The target was an ABC transporter ATP-binding protein from Entomoplasmatales, or possibly one domain of it. The site spanned several helices and loops, and mixed exposed aromatic and aliphatic side chains with many lysines and arginines.

Target sequence: MIQITNLTKKYGEKVGNFDINLSLKEGETLGIVGPNGAGKTTLIRQLLGFIHSTSGNITINGFDPWKKREEIMKFTGYVAGEISLYDTFTGLQYLKLVAKLKPETEWDFVEKLIKHFEIDVTKKIKKMSKGMKQKIAVIAAVMNKPRFLVLDEPTSGLDPVMQDRFNELIFKLKKEHKTTIIICSHIFEEVIKLSSHIGFIKEGKLIEQYEVEDKDIEKLNQKFQSIFGKADAL

Starting design, a 76-residue minibinder: HLSEKKIKALEDYNMNRFPFYVEIVKELIREGLGTDDEDADYRQVSDEEYEKILDKAVKKDKENFKKFMKDLLKQQ

The binder's first helix initially ran from a patch around target F50 and W66 to another around target Y86, F89 and L97. A binder loop passed target K124, and the second helix met target K100. All structures and binding outcomes here were predicted from computer models of the complex, not measured. Each step made one or more replacements in the parent, the best design up to that point, and was compared with it.

## Step 1: L33→N

Replacing binder L33 with asparagine gave a predicted loss. The leucine, in the first helix, had only grazed target F89 and Q93, and the variant could not be placed reliably on the target. Such light contact hardly explained the result, though asparagine may have supported the helix less well.

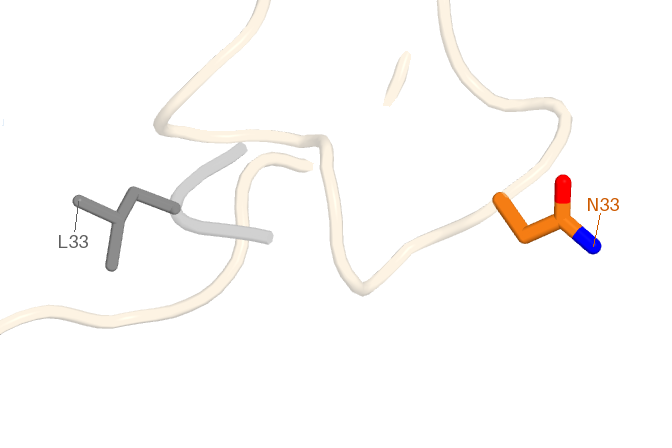
L33→N is overlaid on the parent's pose, with the old side chain gray, the new one orange and no target residue (blue in these close-ups) near enough to draw. Dashes in these pictures mark polar contacts in a single prediction; some don't hold up in repeat predictions, and the text doesn't count them.

## Step 2: E38→L

E38→L, in the binder's loop, brought a predicted gain. Glutamate had skimmed target K124, K126 and K127 without a salt bridge, whereas leucine settled against K126, perhaps using the nonpolar stem of that lysine.

Elsewhere, binder N14 moved its hydrogen bond from the backbone of target G49 to that of F50. Binder Y21 reached target L97, while binder L28 and Y42 left target L97 and F89, respectively. This variant became the parent.

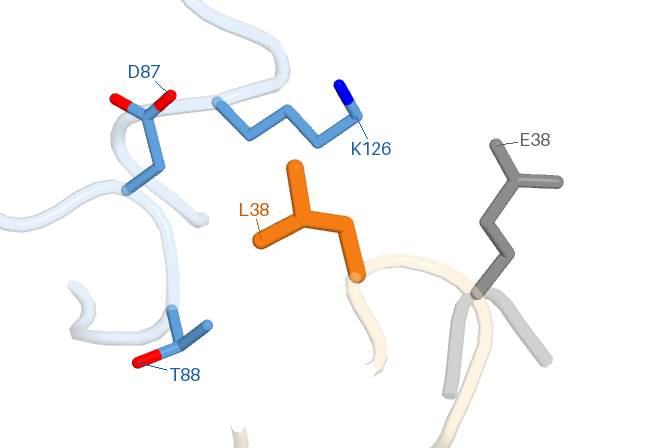
E38→L is shown near target D87, T88 and K126, with the old binder overlaid on the new pose.

## Step 3: N14→D and R17→Y

Together, N14→D and R17→Y produced a large predicted loss. In the first helix, binder N14 had hydrogen-bonded to the target F50 backbone and touched F50 and R69, while binder R17 formed a salt bridge with target E70. No dependable binding mode emerged for the variant. Aspartate lacks asparagine's side-chain hydrogen-bond donor and tyrosine lacks arginine's charge, so either could have been responsible.

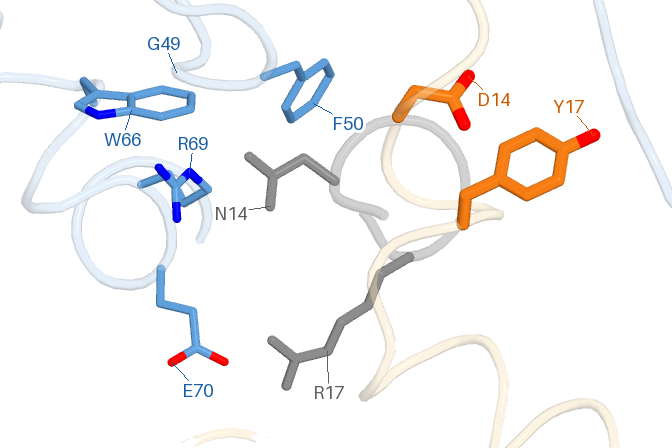
N14→D and R17→Y are overlaid on the parent's pose beside target G49, F50, W66, R69 and E70.

## Step 4: L33→N

Tried on the parent carrying L38, L33→N caused a large predicted loss. The leucine had just brushed target F89, and the variant's placement was again uncertain. Losses in both backgrounds suggested that this residue mattered to the binder's own structure.

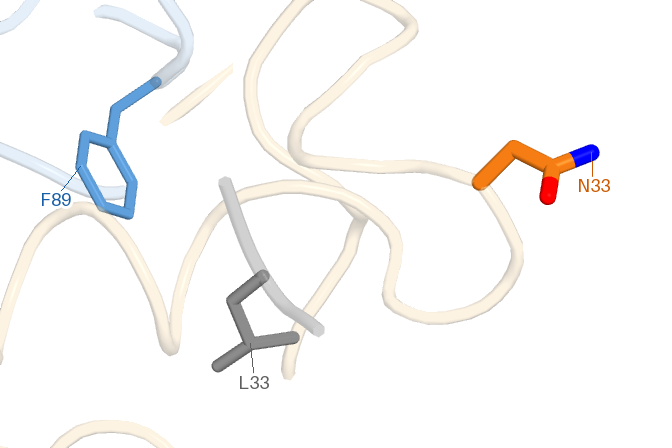
L33→N is overlaid on the parent's pose near target F89.

## Step 5: L54→E

A large predicted loss followed L54→E in the binder's second helix. Leucine had rested against target L97 and K100, and with glutamate the complex was poorly defined. Although an acid can pair with lysine, this spot probably called for a close nonpolar fit against L97 and the lysine's stem.

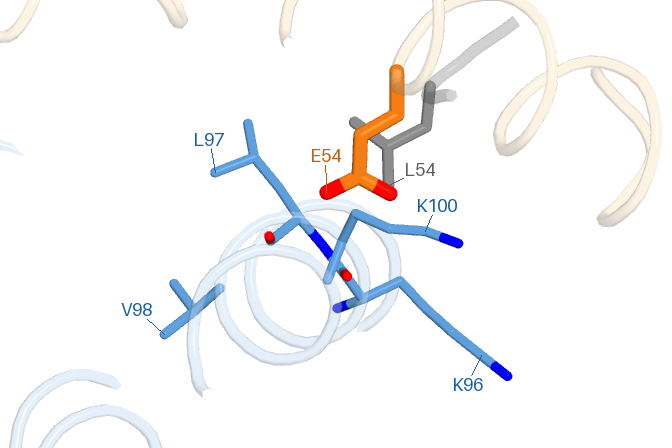
L54→E is overlaid on the parent's pose among target K96, L97, V98 and K100.

## Step 6: N14→Y

Changing binder N14 to tyrosine led to a large predicted loss, with no trustworthy arrangement of the two proteins. The small amide had fitted between target F50 and R69 while bonding to the F50 backbone. A bulky ring probably could not reproduce that geometry.

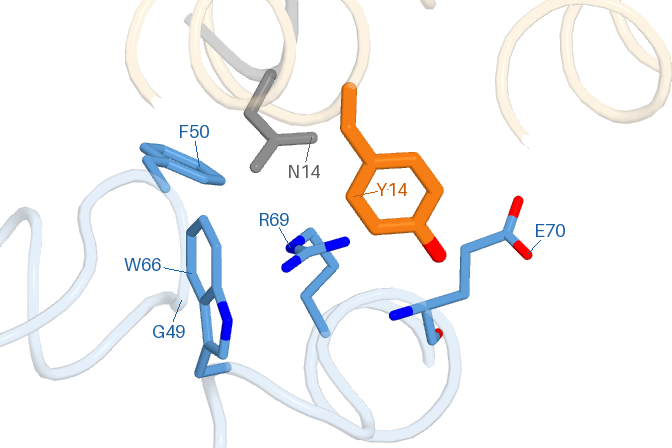
N14→Y is overlaid on the parent's pose beside target G49, F50, W66, R69 and E70.

## Step 7: F18→M and F20→I

The first-helix pair F18→M and F20→I came out as a large predicted loss. Binder F18 had lain against target F50, R69 and E70. Binder F20 had touched target S84 and used its backbone to hydrogen-bond with target Y86. The variant found no clear seat, suggesting that ring shape mattered beyond hydrophobicity at one or both positions.

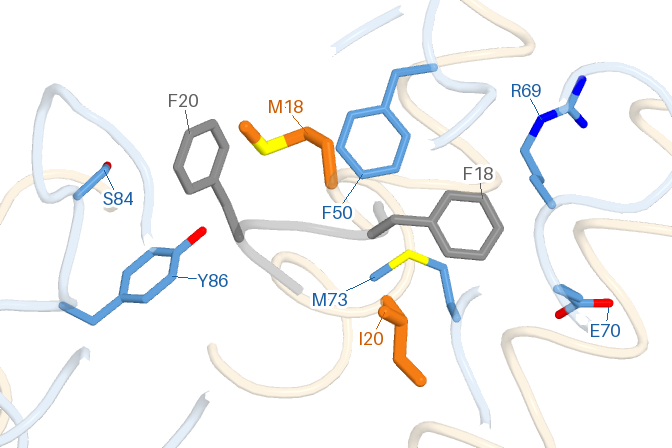
F18→M and F20→I are overlaid on the parent's pose with target F50, R69, E70, M73, S84 and Y86.

## Step 8: L10→F and A40→Q

Combining L10→F with A40→Q resulted in a large predicted loss. Binder L10, in the first helix, had leaned on target W66, and the backbone of binder loop residue A40 had hydrogen-bonded to target K124. Both side chains grew, and the variant's position became unreliable. Crowding was plausible, but this step could not say where.

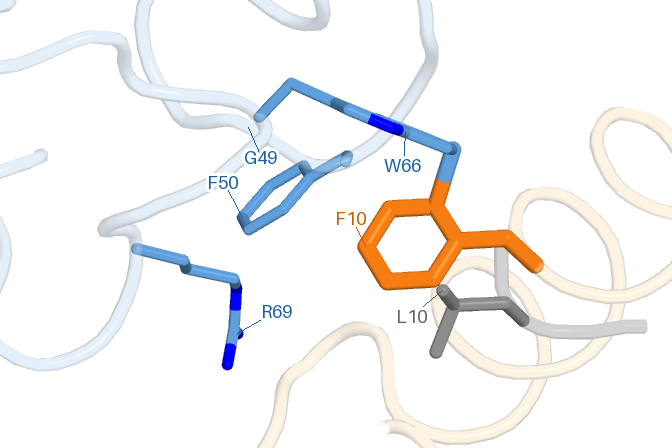
L10→F is shown with target G49, F50, W66 and R69.

## Step 9: E11→Q

E11→Q, in the binder's first helix, gave a large predicted loss. Glutamate had formed a salt bridge with target K9, hydrogen-bonded to the target H52 backbone and nestled against target I51 and W66. Glutamine has nearly the same shape, yet yielded no convincing complex, which pointed to the negative charge as important.

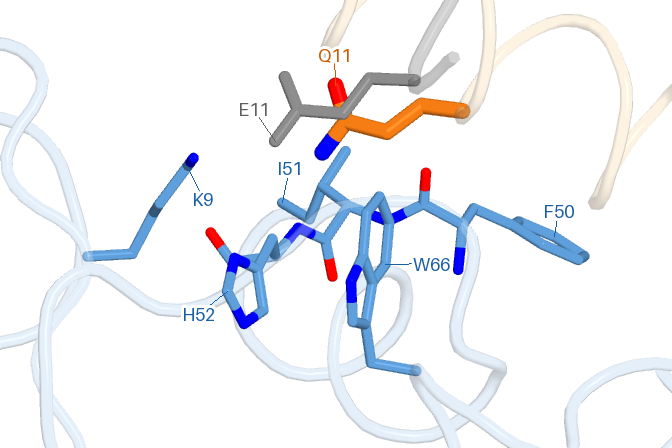
E11→Q is overlaid on the parent's pose among target K9, F50, I51, H52 and W66.

## Step 10: E11→V

With E11→V, the result was a large predicted loss and an unresolved binding mode. Valine could offer nonpolar surface to target I51 and W66, but no side-chain bond to K9 or H52. Both neutral replacements were thus consistent with a need for the carboxylate.

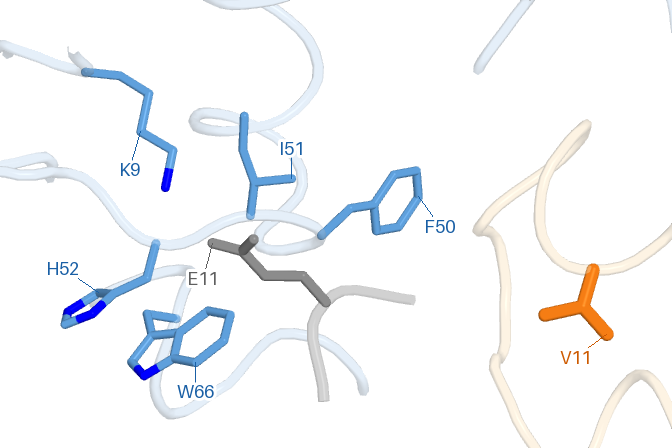
E11→V is overlaid on the parent's pose among target K9, F50, I51, H52 and W66.

## Step 11: L10→F

On its own, L10→F produced a large predicted loss. Leucine's contact with target W66 gave way to an uncertain placement of the whole binder, perhaps because the rigid ring did not fit beside the tryptophan. This replacement was enough to account for step 8, leaving the effect of A40→Q unknown.

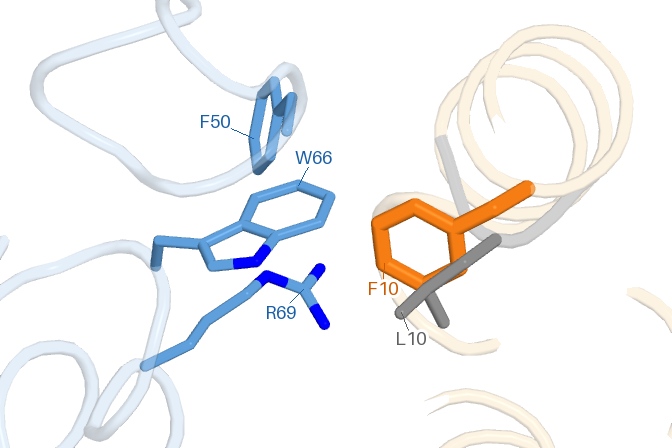
L10→F is shown beside target F50, W66 and R69.

## Step 12: L54→W

Tryptophan in place of binder L54 led to a predicted loss. It kept leucine's contacts with target L97 and K100 and added L101, but the binder shifted. Binder I7 left target W66, binder I24 left target L97, and binder N14 lost its bond to the target F50 backbone. The extra local contact apparently came at the expense of the wider fit.

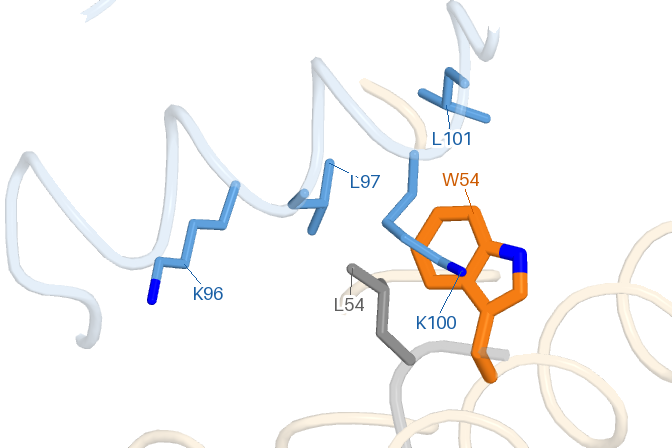
L54→W is shown with target K96, L97, K100 and L101.

## Step 13: P19→D

P19→D, in the binder's first helix, delivered a large predicted gain. Proline had sat against target F50. The binder now changed position, and aspartate touched target L85 and hydrogen-bonded to target Y86. Binder F18 moved from target F50 and R69 to Y94 and L97, while binder N14 switched its bond back to the target G49 backbone.

Proline cannot donate a backbone hydrogen bond and tends to bend helices. Removing it may have let F18 reach a more hydrophobic surface, so the benefit need not have come from aspartate's own contacts. D19 was carried forward alongside L38.

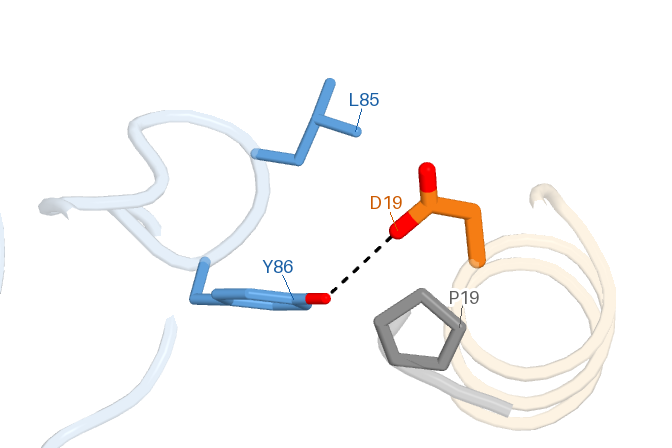
P19→D is shown beside target L85 and Y86, with the old binder overlaid on the new pose.

## Step 14: V58→I

A large predicted loss came from V58→I in the binder's second helix. Valine had pressed against target K100, and the isoleucine variant had no well-defined position. There may have been little spare room, though the contacts did not explain so strong an effect from one added carbon.

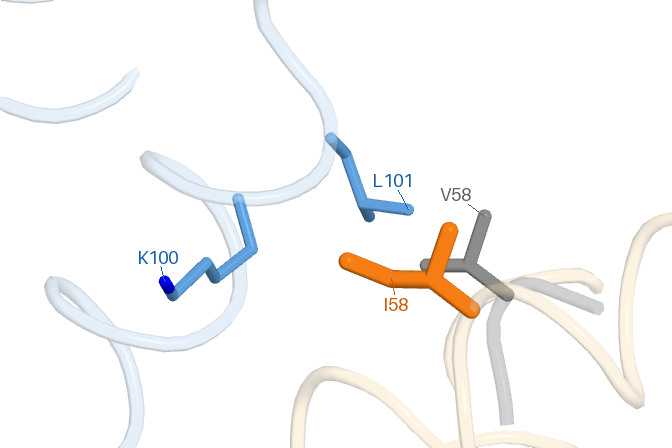
V58→I is shown near target K100 and L101.

## Step 15: M15→F and V58→A

Making M15→F and V58→A together gave a large predicted loss. In the first helix, binder M15 had lain against target R45 and F50, whereas phenylalanine only grazed R45. Binder A58 still touched target K100, and binder Y50 gained contact with target F89. The poorer fit at position 15 was a plausible cause, but neither replacement was tested alone.

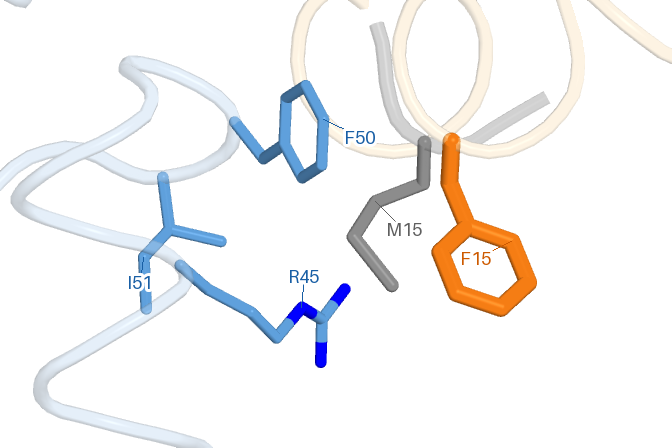
M15→F is shown with target R45, F50 and I51.

## Step 16: N14→Y

On the parent carrying D19, N14→Y meant a large predicted loss, with no credible complex. Asparagine had been bonding to the target G49 backbone while touching F50 and R69. Tyrosine had now fared badly in both binding arrangements, supporting a preference for a compact hydrogen-bond donor.

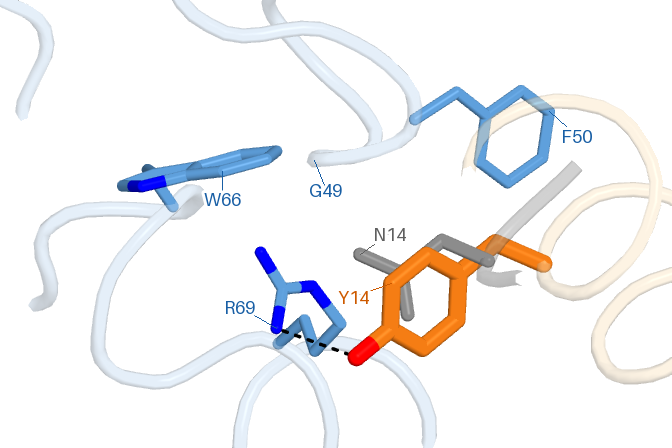
N14→Y is shown among target G49, F50, W66 and R69.

## Step 17: L54→M

Exchanging binder L54 for methionine caused a large predicted loss. Leucine had fitted among target K96, L97 and K100, and the variant could not be positioned with confidence. Since charged, bulky and flexible nonpolar replacements had all lost ground, leucine's particular branched shape seemed to matter.

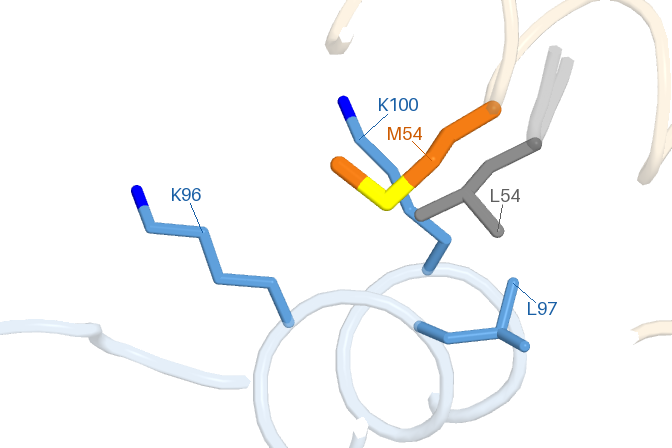
L54→M is shown among target K96, L97 and K100.

## Step 18: G32→A and Y42→F

G32→A with Y42→F yielded a predicted gain, and both were kept. Binder position 32, in the first helix, had no persistent target contact before or after. In the loop, binder F42 rested on target T88 and F89 and hydrogen-bonded through its backbone to target Q93, just as tyrosine had.

The contacts therefore did not explain the gain. Alanine may have steadied the helix, or dropping the hydroxyl may have suited the ring's surroundings, but neither could be credited separately.

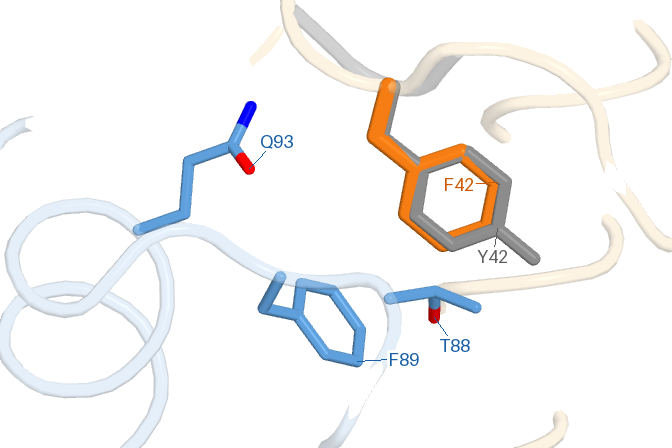
Y42→F is shown beside target T88, F89 and Q93.

## What the predictions favored

The best design carried P19→D, G32→A, E38→L and Y42→F. It showed a large predicted gain over the start, and its interface was modelled with confidence.

Final sequence: HLSEKKIKALEDYNMNRFDFYVEIVKELIREALGTDDLDADFRQVSDEEYEKILDKAVKKDKENFKKFMKDLLKQQ

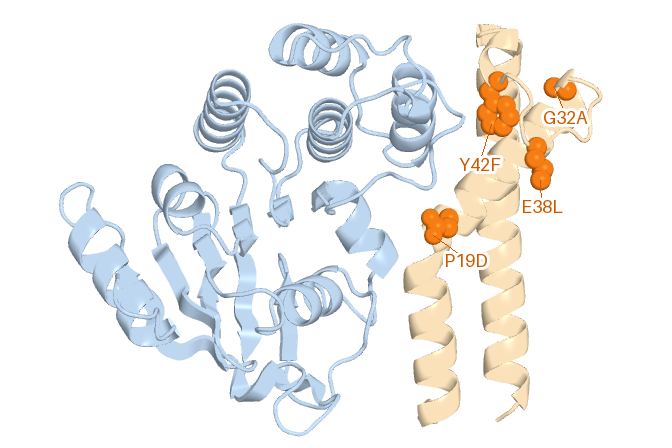
The final complex is shown with the target pale blue, the binder pale orange and the side chains that differ from the start as orange spheres.

Around target K9, F50 and W66, the predictions favored a precise fit from the binder's first helix: leucine at 10, a charged glutamate at 11 and a small amide at 14. Binder M15 and the salt bridge from binder R17 to target E70 also belonged to this patch, though neither was tested alone.

The target's hydrophobic surface, including Y86, F89, Y94, L97 and L101, was covered by aromatic binder residues F18, Y21 and F42 and the smaller V22 and V25. At target K100, the predictions favored binder L54 and V58 for packing, with binder E51 and D55 supplying salt bridges. Binder D41 similarly paired with target K124.

Aspartate was favored over proline at binder position 19, and leucine over glutamate at 38. Neither was among the final model's main contacts, so they may have helped by shaping the binder. The changes to avoid were neutralizing binder E11, putting asparagine at 33, and enlarging or reshaping the side chains at 10, 14, 54 and 58.